The binder covered a patch of ribose-5-phosphate isomerase, from a bacterium of the candidate phyla, made of a mixed polar and hydrophobic helix, an adjoining loop rich in aspartates and the edges of neighboring helices. No experiments were involved, so every structure and binding effect here is a computational prediction.

Target sequence: MKVFIGADHRGFQLKELLKPWLTVQGYEVVDCGNDSYDKDDDFPDFTFSVADRVASEPASRGIVVCGSGGGVVIAANKVSGIRSTMGVHVGEVRHNREHNDINVLSIGADHTTELIAIKLIKTFLETKYENKERFVRRLKKIEEREK

Starting binder, a 94-residue minibinder: GNAADNVDYTGVTEAEFIAQIQEKIKEHKEDKAKVKKGYALLVKEQEKLVKESGSEEDKEKLKKLKKDIKLSMKDMEKRFARAMARRTAKFKAQ

Backbone model:
Amino acid sequence: MKVFIGADHRGFQLKELLKPWLTVQGYEVVDCGNDSYDKDDDFPDFTFSVADRVASEPASRGIVVCGSGGGVVIAANKVSGIRSTMGVHVGEVRHNREHNDINVLSIGADHTTELIAIKLIKTFLETKYENKERFVRRLKKIEEREK
Amino acid sequence: GNAADNVDYTGVTEAEFIAQIQEKIKEHKEDKAKVKKGYALLVKEQEKLVKESGSEEDKEKLKKLKKDIKLSMKDMEKRFARAMARRTAKFKAQ
């Protein structure tokens, strides 16, 4: 499975730590930036880089790390075909994978430790969408609002 | 890469530019130190798995992790050097 990962300066350290961990778990990791620590960068640039790639590759997943995580969710969900939530705890992430087929996970580095981030990401990447008729129907209504 | 360089050097003197680059070098060094601490945490967690399982798979993952961390550190330095080269070129073009 291909995993696109991005971060602004507030998430840069966590992104760099996650890359070798994801590779060792067997994922094909694609770093969408930032390339270096730059305190003047803006999270939407990396959110769109990740989200656009995930939208073009349906079997892929995206992870975006920033400070709070909320702005990433806003920006990612503006991209057609993206379903994004902020990862807060394992149960919530599992539910959103199972019921809502989320394909981009937002992580707020300000409130998420490295080991917690790993647990959230593991759940996100390993949990299967349940693909029940009622879930498919609800997601189609959301998709109809996109252009 | 596809880094967004949001800096405009219009009106910036050479002395001011050098000071900005020196600040970026300091920030990079501090960030790299934090990243190294995170890598040490990953190695510790994988070593714990090897001790608990004894499996060849977990031992191979530990070897891979240590190798990938070394490569990631080298790559991080190369990416930073390229980012500073891009800023220098942008300053000289203005």

The main target helix presented Phe12, Gln13, Glu16, Leu17, Pro20, Trp21, Thr23 and Val24, with Leu115 and Ile118 alongside. The target loop ran from Asn34 to Asp41. The binder met this surface with two helices, preceded by an N-terminal loop. Each mutant was compared with the baseline, meaning the best design up to that point, and edits always refer to binder residues.

## Proline at position 3

Ala3Pro scored about level with the baseline. Ala3, in the binder's N-terminal loop, had no consistent contact with the target, whereas the proline lay against target Asp45. Proline restricts the backbone, but neither that nor the new contact brought a predicted gain, and the edit was not kept.

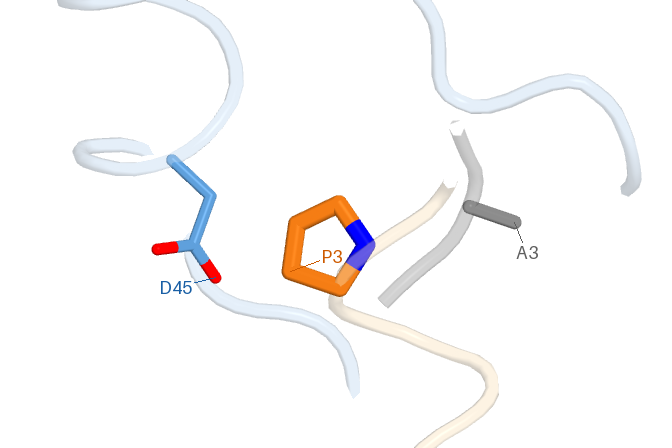
Ala3Pro near target Asp45, with the old binder overlaid on the new pose; in close-ups the old side chain is gray, the new one orange and target residues blue. The close-ups each come from a single predicted structure, whose polar contacts are dashed; only those that persist from model to model count as bonds in the text.

## Arginine at position 4

Ala4Arg left predicted affinity essentially unchanged. The alanine had brushed target Asp38 and Phe46, and the arginine found no steady partner. A positive charge near an acidic surface looks attractive, but it probably offers little unless the side chain settles against a carboxylate.

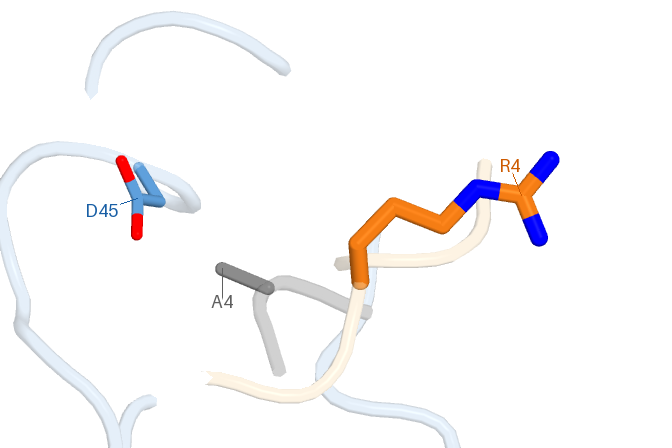
Ala4Arg, shown with target Asp45.

## Phenylalanine at position 65

Leu65Phe was computed to be neutral. In the binder's second helix, Leu65 rested on target Pro20 and Val24, and the larger ring reached Trp21 as well. Nearby, binder Leu42 traded target Leu17 for Ile118, and binder Ile69 lost target Pro20. The ring seems to have rearranged the hydrophobic packing without improving it overall.

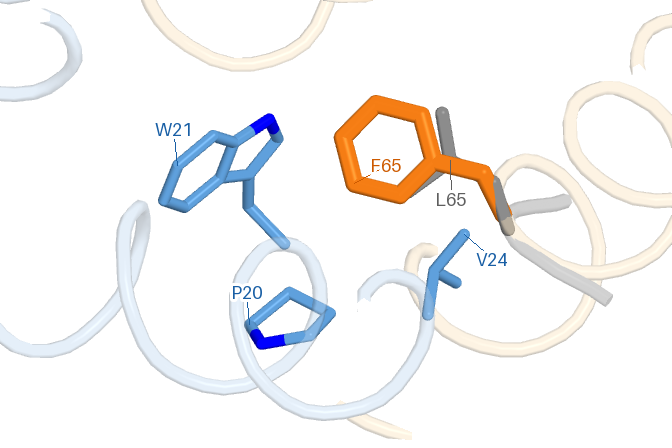
Leu65Phe with target Pro20, Trp21 and Val24.

## Methionine at 27 and valine at 65

Glu27Met+Leu65Val was predicted to destabilize the complex severely. Glu27, in the first helix, had lain against target Tyr37 and Lys39 and formed a salt bridge with the lysine, while Leu65 had covered target Pro20 and Val24. The mutant could not be placed on the target reliably, so its contacts are unknown.

Methionine cannot make a salt bridge, and valine is shorter than leucine and less comfortable in a helix. Either edit, or both, could have been responsible.

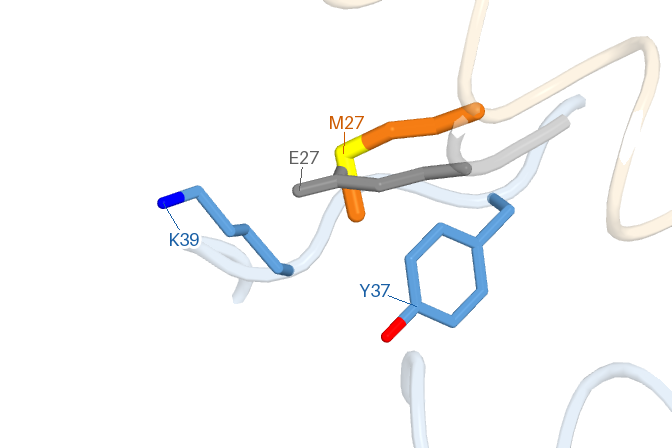
The Glu27Met edit with target Tyr37 and Lys39.

## Methionine at 27 and tryptophan at 42

Glu27Met+Leu42Trp scored far below the baseline. Met27 stayed on target Tyr37 but lost both the packing and the salt bridge with Lys39. In the first helix, Leu42 had sat against target Leu17 and Trp21; the tryptophan kept Trp21 and touched Ile118 in place of Leu17.

The bulky indole may have fitted poorly there. Glu27Met appeared in both this mutant and the previous one, which makes it a suspect too, but it was never tested alone.

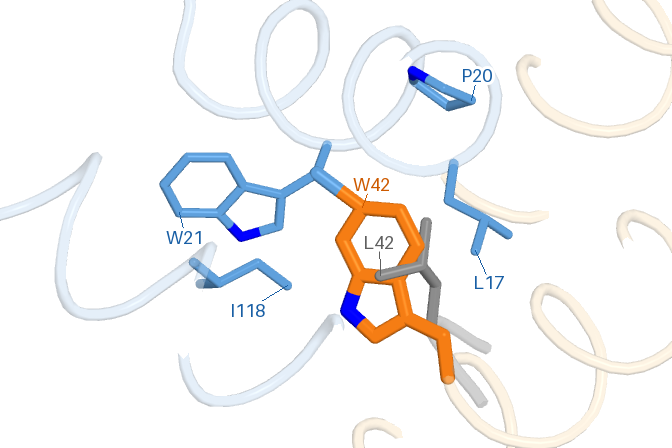
Leu42Trp among target Leu17, Pro20, Trp21 and Ile118.

## Arginine at 39 and methionine at 79

Predicted affinity decreased sharply with Tyr39Arg+Arg79Met. Binder Tyr39, in the first helix, had covered target Glu16, Leu17 and Pro20 and hydrogen-bonded to the Glu16 backbone. Binder Arg79, in the second, had formed a salt bridge with target Glu16 and both touched Asp35 and hydrogen-bonded to its backbone, though it also lay near the like charges of Lys15 and Lys19.

No trustworthy pose emerged for the mutant. It removed an aromatic ring and a polar anchor at once, and this comparison could not separate their effects.

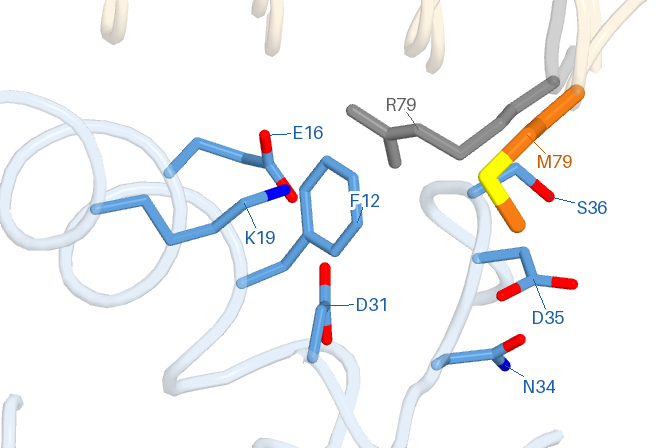
Arg79Met, with the mutant overlaid on the earlier design's pose, near target residues including Glu16, Lys19 and Asp35.

## Serine at position 1

Gly1Ser made no appreciable difference to predicted affinity. The glycine had no stable contact, and the serine only grazed target Cys32 and Asp35. A small polar group at the tip of the chain probably remained too exposed to matter.

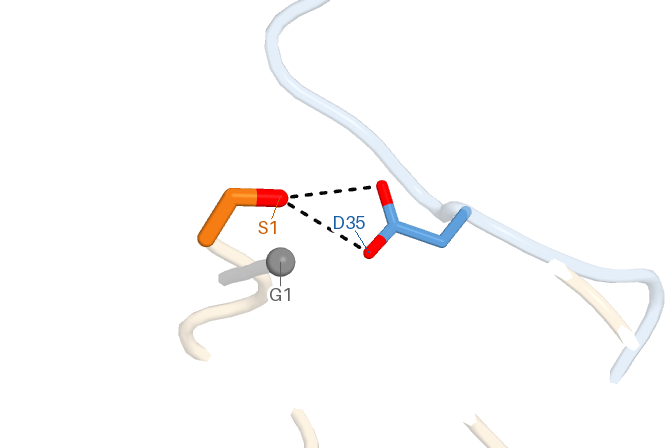
Gly1Ser near target Asp35.

## Arginine at position 39

Tyr39Arg alone was computed to be strongly unfavorable. The arginine preserved the hydrogen bond to the target Glu16 backbone and still touched Leu17 and Pro20, but no longer packed against Glu16. Farther away, the salt bridges from binder Lys24 to target Asp40 and from binder Glu27 to target Lys39 disappeared. New contacts from binder Leu42 to target Ile118 and binder Met76 to target Phe12 did not compensate.

A flexible, charged side chain is likely a poor substitute for a flat ring over this largely nonpolar spot. This edit could have accounted for the earlier double mutant's drop, leaving the effect of Arg79Met unknown.

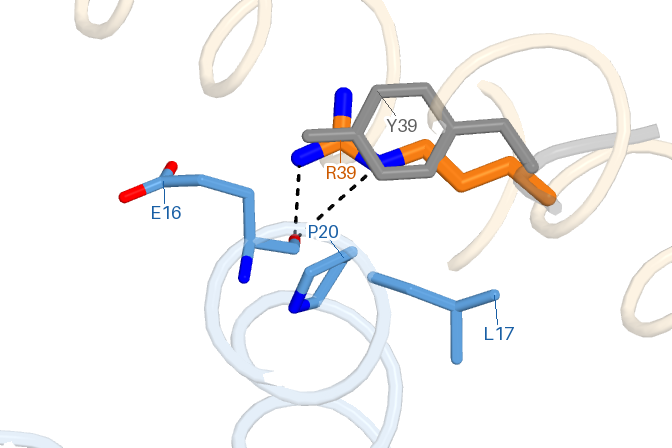
Tyr39Arg with target Glu16, Leu17 and Pro20.

## Arginine at position 3

Ala3Arg scored much like the baseline. Where the alanine had no regular partner, the arginine leaned on target Asp41, without forming a salt bridge. As at position 4, adding positive charge to the binder's loop brought no predicted benefit.

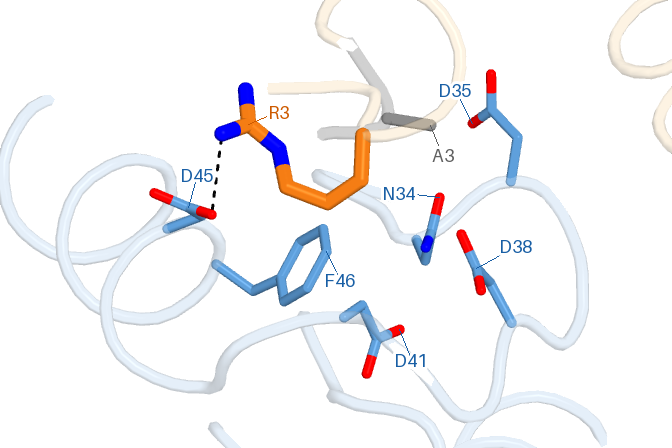
Ala3Arg with surrounding target residues, including Asp38, Asp41 and Asp45.

## Leucine at position 68

Asp68Leu was predicted to stabilize the complex. The aspartate, in the second helix, had made only glancing contact with target Pro20, Thr23 and Val24, while the leucine packed against Pro20 and Thr23. Elsewhere, binder Asn2 gained contact with target Asp35, and binder Ile69 left target Pro20.

A carboxylate beside a mostly nonpolar surface gives up water without gaining a charged partner. Leucine can cover that surface and also favors a helix, which plausibly explains the improvement. This mutant became the baseline.

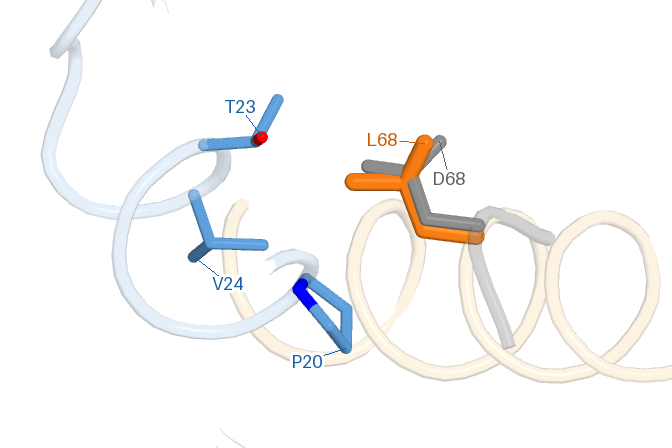
Asp68Leu with target Pro20, Thr23 and Val24.

## Proline at position 3, with Leu68 present

Ala3Pro now scored above the baseline. The alanine had skimmed target Asn34 and Asp35, the proline just reached Asp45, and binder Asn2 lost its packing on target Asp35. These contacts do not explain the gain.

Since the same edit had been neutral in the starting design, any benefit from a stiffer loop appears to depend on context. Pro3 was carried forward with Leu68.

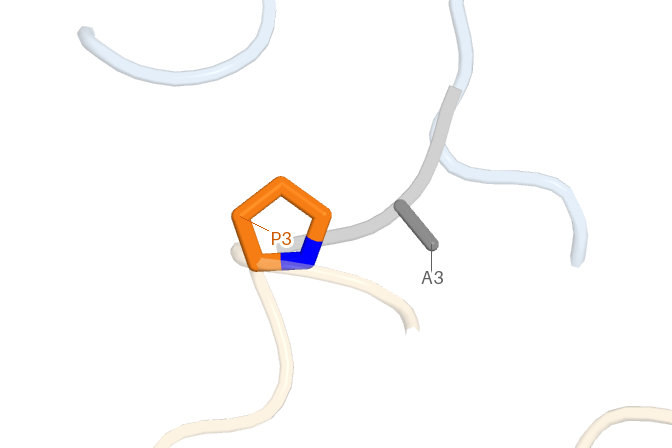
Ala3Pro, with the old binder overlaid on the new pose and no target residue close enough to be drawn.

## Glutamine at 31 and glycine at 34

With Asp31Gln+Lys34Gly, predicted affinity increased. Both positions lie in the first helix. Gln31 did what the aspartate had done, packing against target Phe12, Gln13 and Tyr37 and hydrogen-bonding to Gln13. Lys34 had rested on target Gln13, which the glycine hardly reached. Binder Met76 gained target Phe12, while binder Lys24 lost its salt bridge to target Asp40 and binder Tyr39 lost its packing and hydrogen bond with target Glu16.

A neutral amide may suit the space beside two aromatic rings better than a charge, or removing the lysine may have eased crowding. The contacts do not settle it, and neither edit was tested alone. Both entered the baseline.

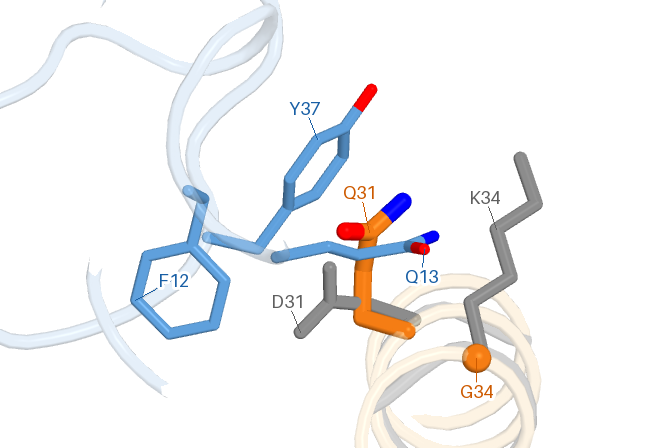
Asp31Gln+Lys34Gly with target Phe12, Gln13 and Tyr37.

## Aspartate at position 27

Glu27Asp was computed to be neither favorable nor unfavorable. In this baseline, Glu27 touched target Tyr37 and Lys39 but no longer formed the salt bridge. The shorter aspartate retained only Tyr37, suggesting that the lysine contact contributed little by then. Glu27 stayed.

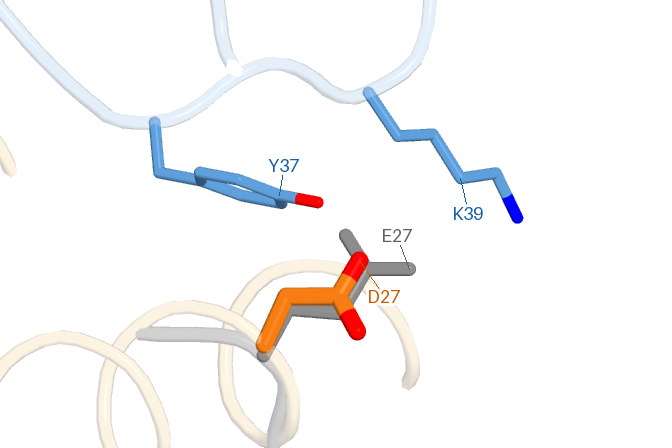
Glu27Asp with target Tyr37 and Lys39.

## Aspartate at 3 and phenylalanine at 39

Pro3Asp+Tyr39Phe scored on a par with the baseline. Position 3 remained peripheral, exchanging a faint contact with target Ser49 for faint ones with Asn34 and Asp38. Phe39 kept the tyrosine's packing on target Leu17 and Pro20 and added Glu16. Other contacts shifted both ways, with binder Leu42, for example, moving from target Trp21 to Ile118.

Set beside the arginine result, this suggests that the ring mattered more than the hydroxyl at position 39, although the two edits could have offset each other. Neither was kept.

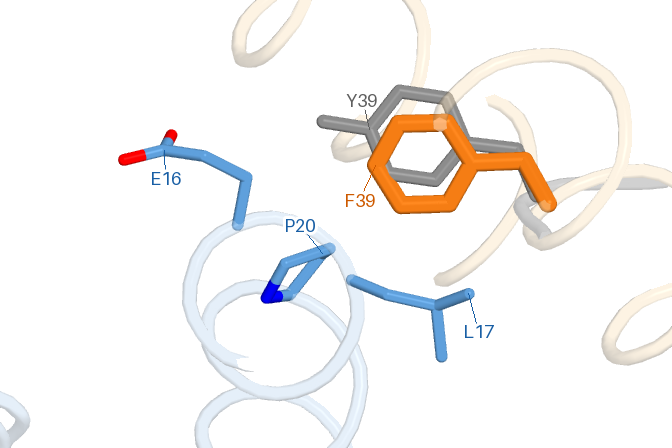
The Tyr39Phe edit with target Glu16, Leu17 and Pro20.

## Arginine at 64 and phenylalanine at 65

Predicted affinity held steady with Lys64Arg+Leu65Phe. Lys64 had scarcely met target Val24, whereas the arginine packed against it and hydrogen-bonded to its backbone. Phe65 again added target Trp21 to Pro20 and Val24. Binder Leu42 also reached target Ile118, and binder Tyr39 regained its hydrogen bond to the target Glu16 backbone. The extra contacts did not translate into a predicted gain, and the baseline stood.

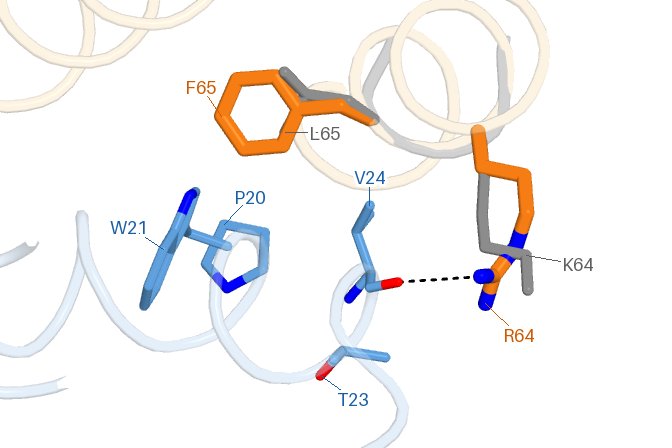
Lys64Arg+Leu65Phe with target Pro20, Trp21, Thr23 and Val24.

## Glutamine at 27 and threonine at 72

Glu27Gln+Ser72Thr had little predicted effect on the stability of the complex. Gln27 held on to target Tyr37 and let go of Lys39. In the second helix, Ser72 had grazed target Pro20, and the threonine only added a light touch on Glu16. Binder Tyr39 recovered its contacts with target Glu16, while binder Leu41 lost target Glu114.

A negative charge at position 27 therefore seemed dispensable in this background, so lost charge alone may not explain the methionine mutants.

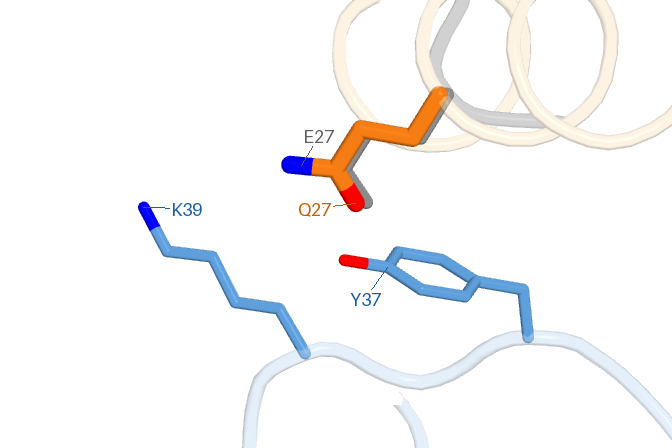
The Glu27Gln edit with target Tyr37 and Lys39.

## Valine at 2 and glycine at 72

Asn2Val+Ser72Gly scored close to the baseline. Valine gave up the asparagine's hydrogen bond to target Asp35, and glycine lost the serine's marginal contact with target Pro20. Binder Leu68 picked up Pro20, and binder Asp5 moved near the like charge of target Asp38. Neither edited position appeared to carry much of the interface, and the edits were not retained.

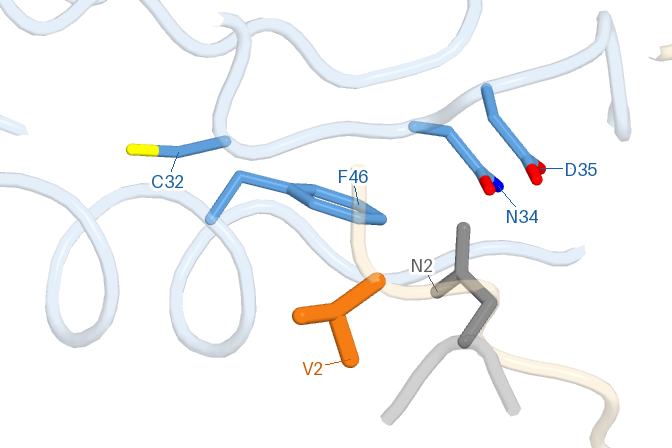
The Asn2Val edit with target Cys32, Asn34, Asp35 and Phe46.

## The resulting design

The best design was Ala3Pro+Asp31Gln+Lys34Gly+Asp68Leu. It scored far above the starting binder, and its interface was predicted with confidence.

Final sequence: GNPADNVDYTGVTEAEFIAQIQEKIKEHKEQKAGVKKGYALLVKEQEKLVKESGSEEDKEKLKKLKKLIKLSMKDMEKRFARAMARRTAKFKAQ

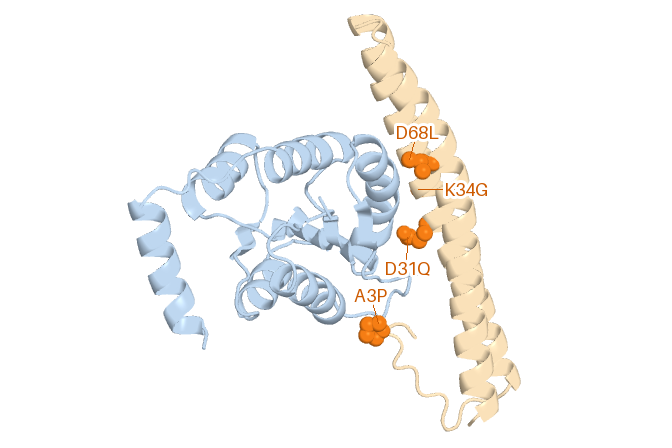
The final complex, with the target pale blue, the binder pale orange and side chains that differ from the start as orange spheres.

## What the predictions favor

The predictions favor nonpolar coverage of the target strip formed by Leu17, Pro20, Trp21, Thr23 and Val24. On the binder, that meant an aromatic ring at 39 and leucine rather than aspartate at 68, with leucines at 42 and 65 completing the patch. Phenylalanine at 65 was tolerated without benefit.

Around target Phe12, Gln13 and Tyr37, they favor binder Gln31 together with Gly34. Binder position 27 accepted glutamate, aspartate or glutamine against target Tyr37. In the final model, binder Arg79, Arg86, Arg87 and Lys24 paired with the target's acidic Glu16, Asp35 and Asp38, though their individual contributions were not established. Pro3 helped in one background, but other edits to the binder's N-terminal loop offered little.

The clearest thing to avoid is arginine at binder position 39. Met27 combined with Val65 or Trp42 was also strongly disfavored, without a single identifiable culprit. On this target, matching each side chain to the local surface appeared to count for more in the predictions than simply adding contacts.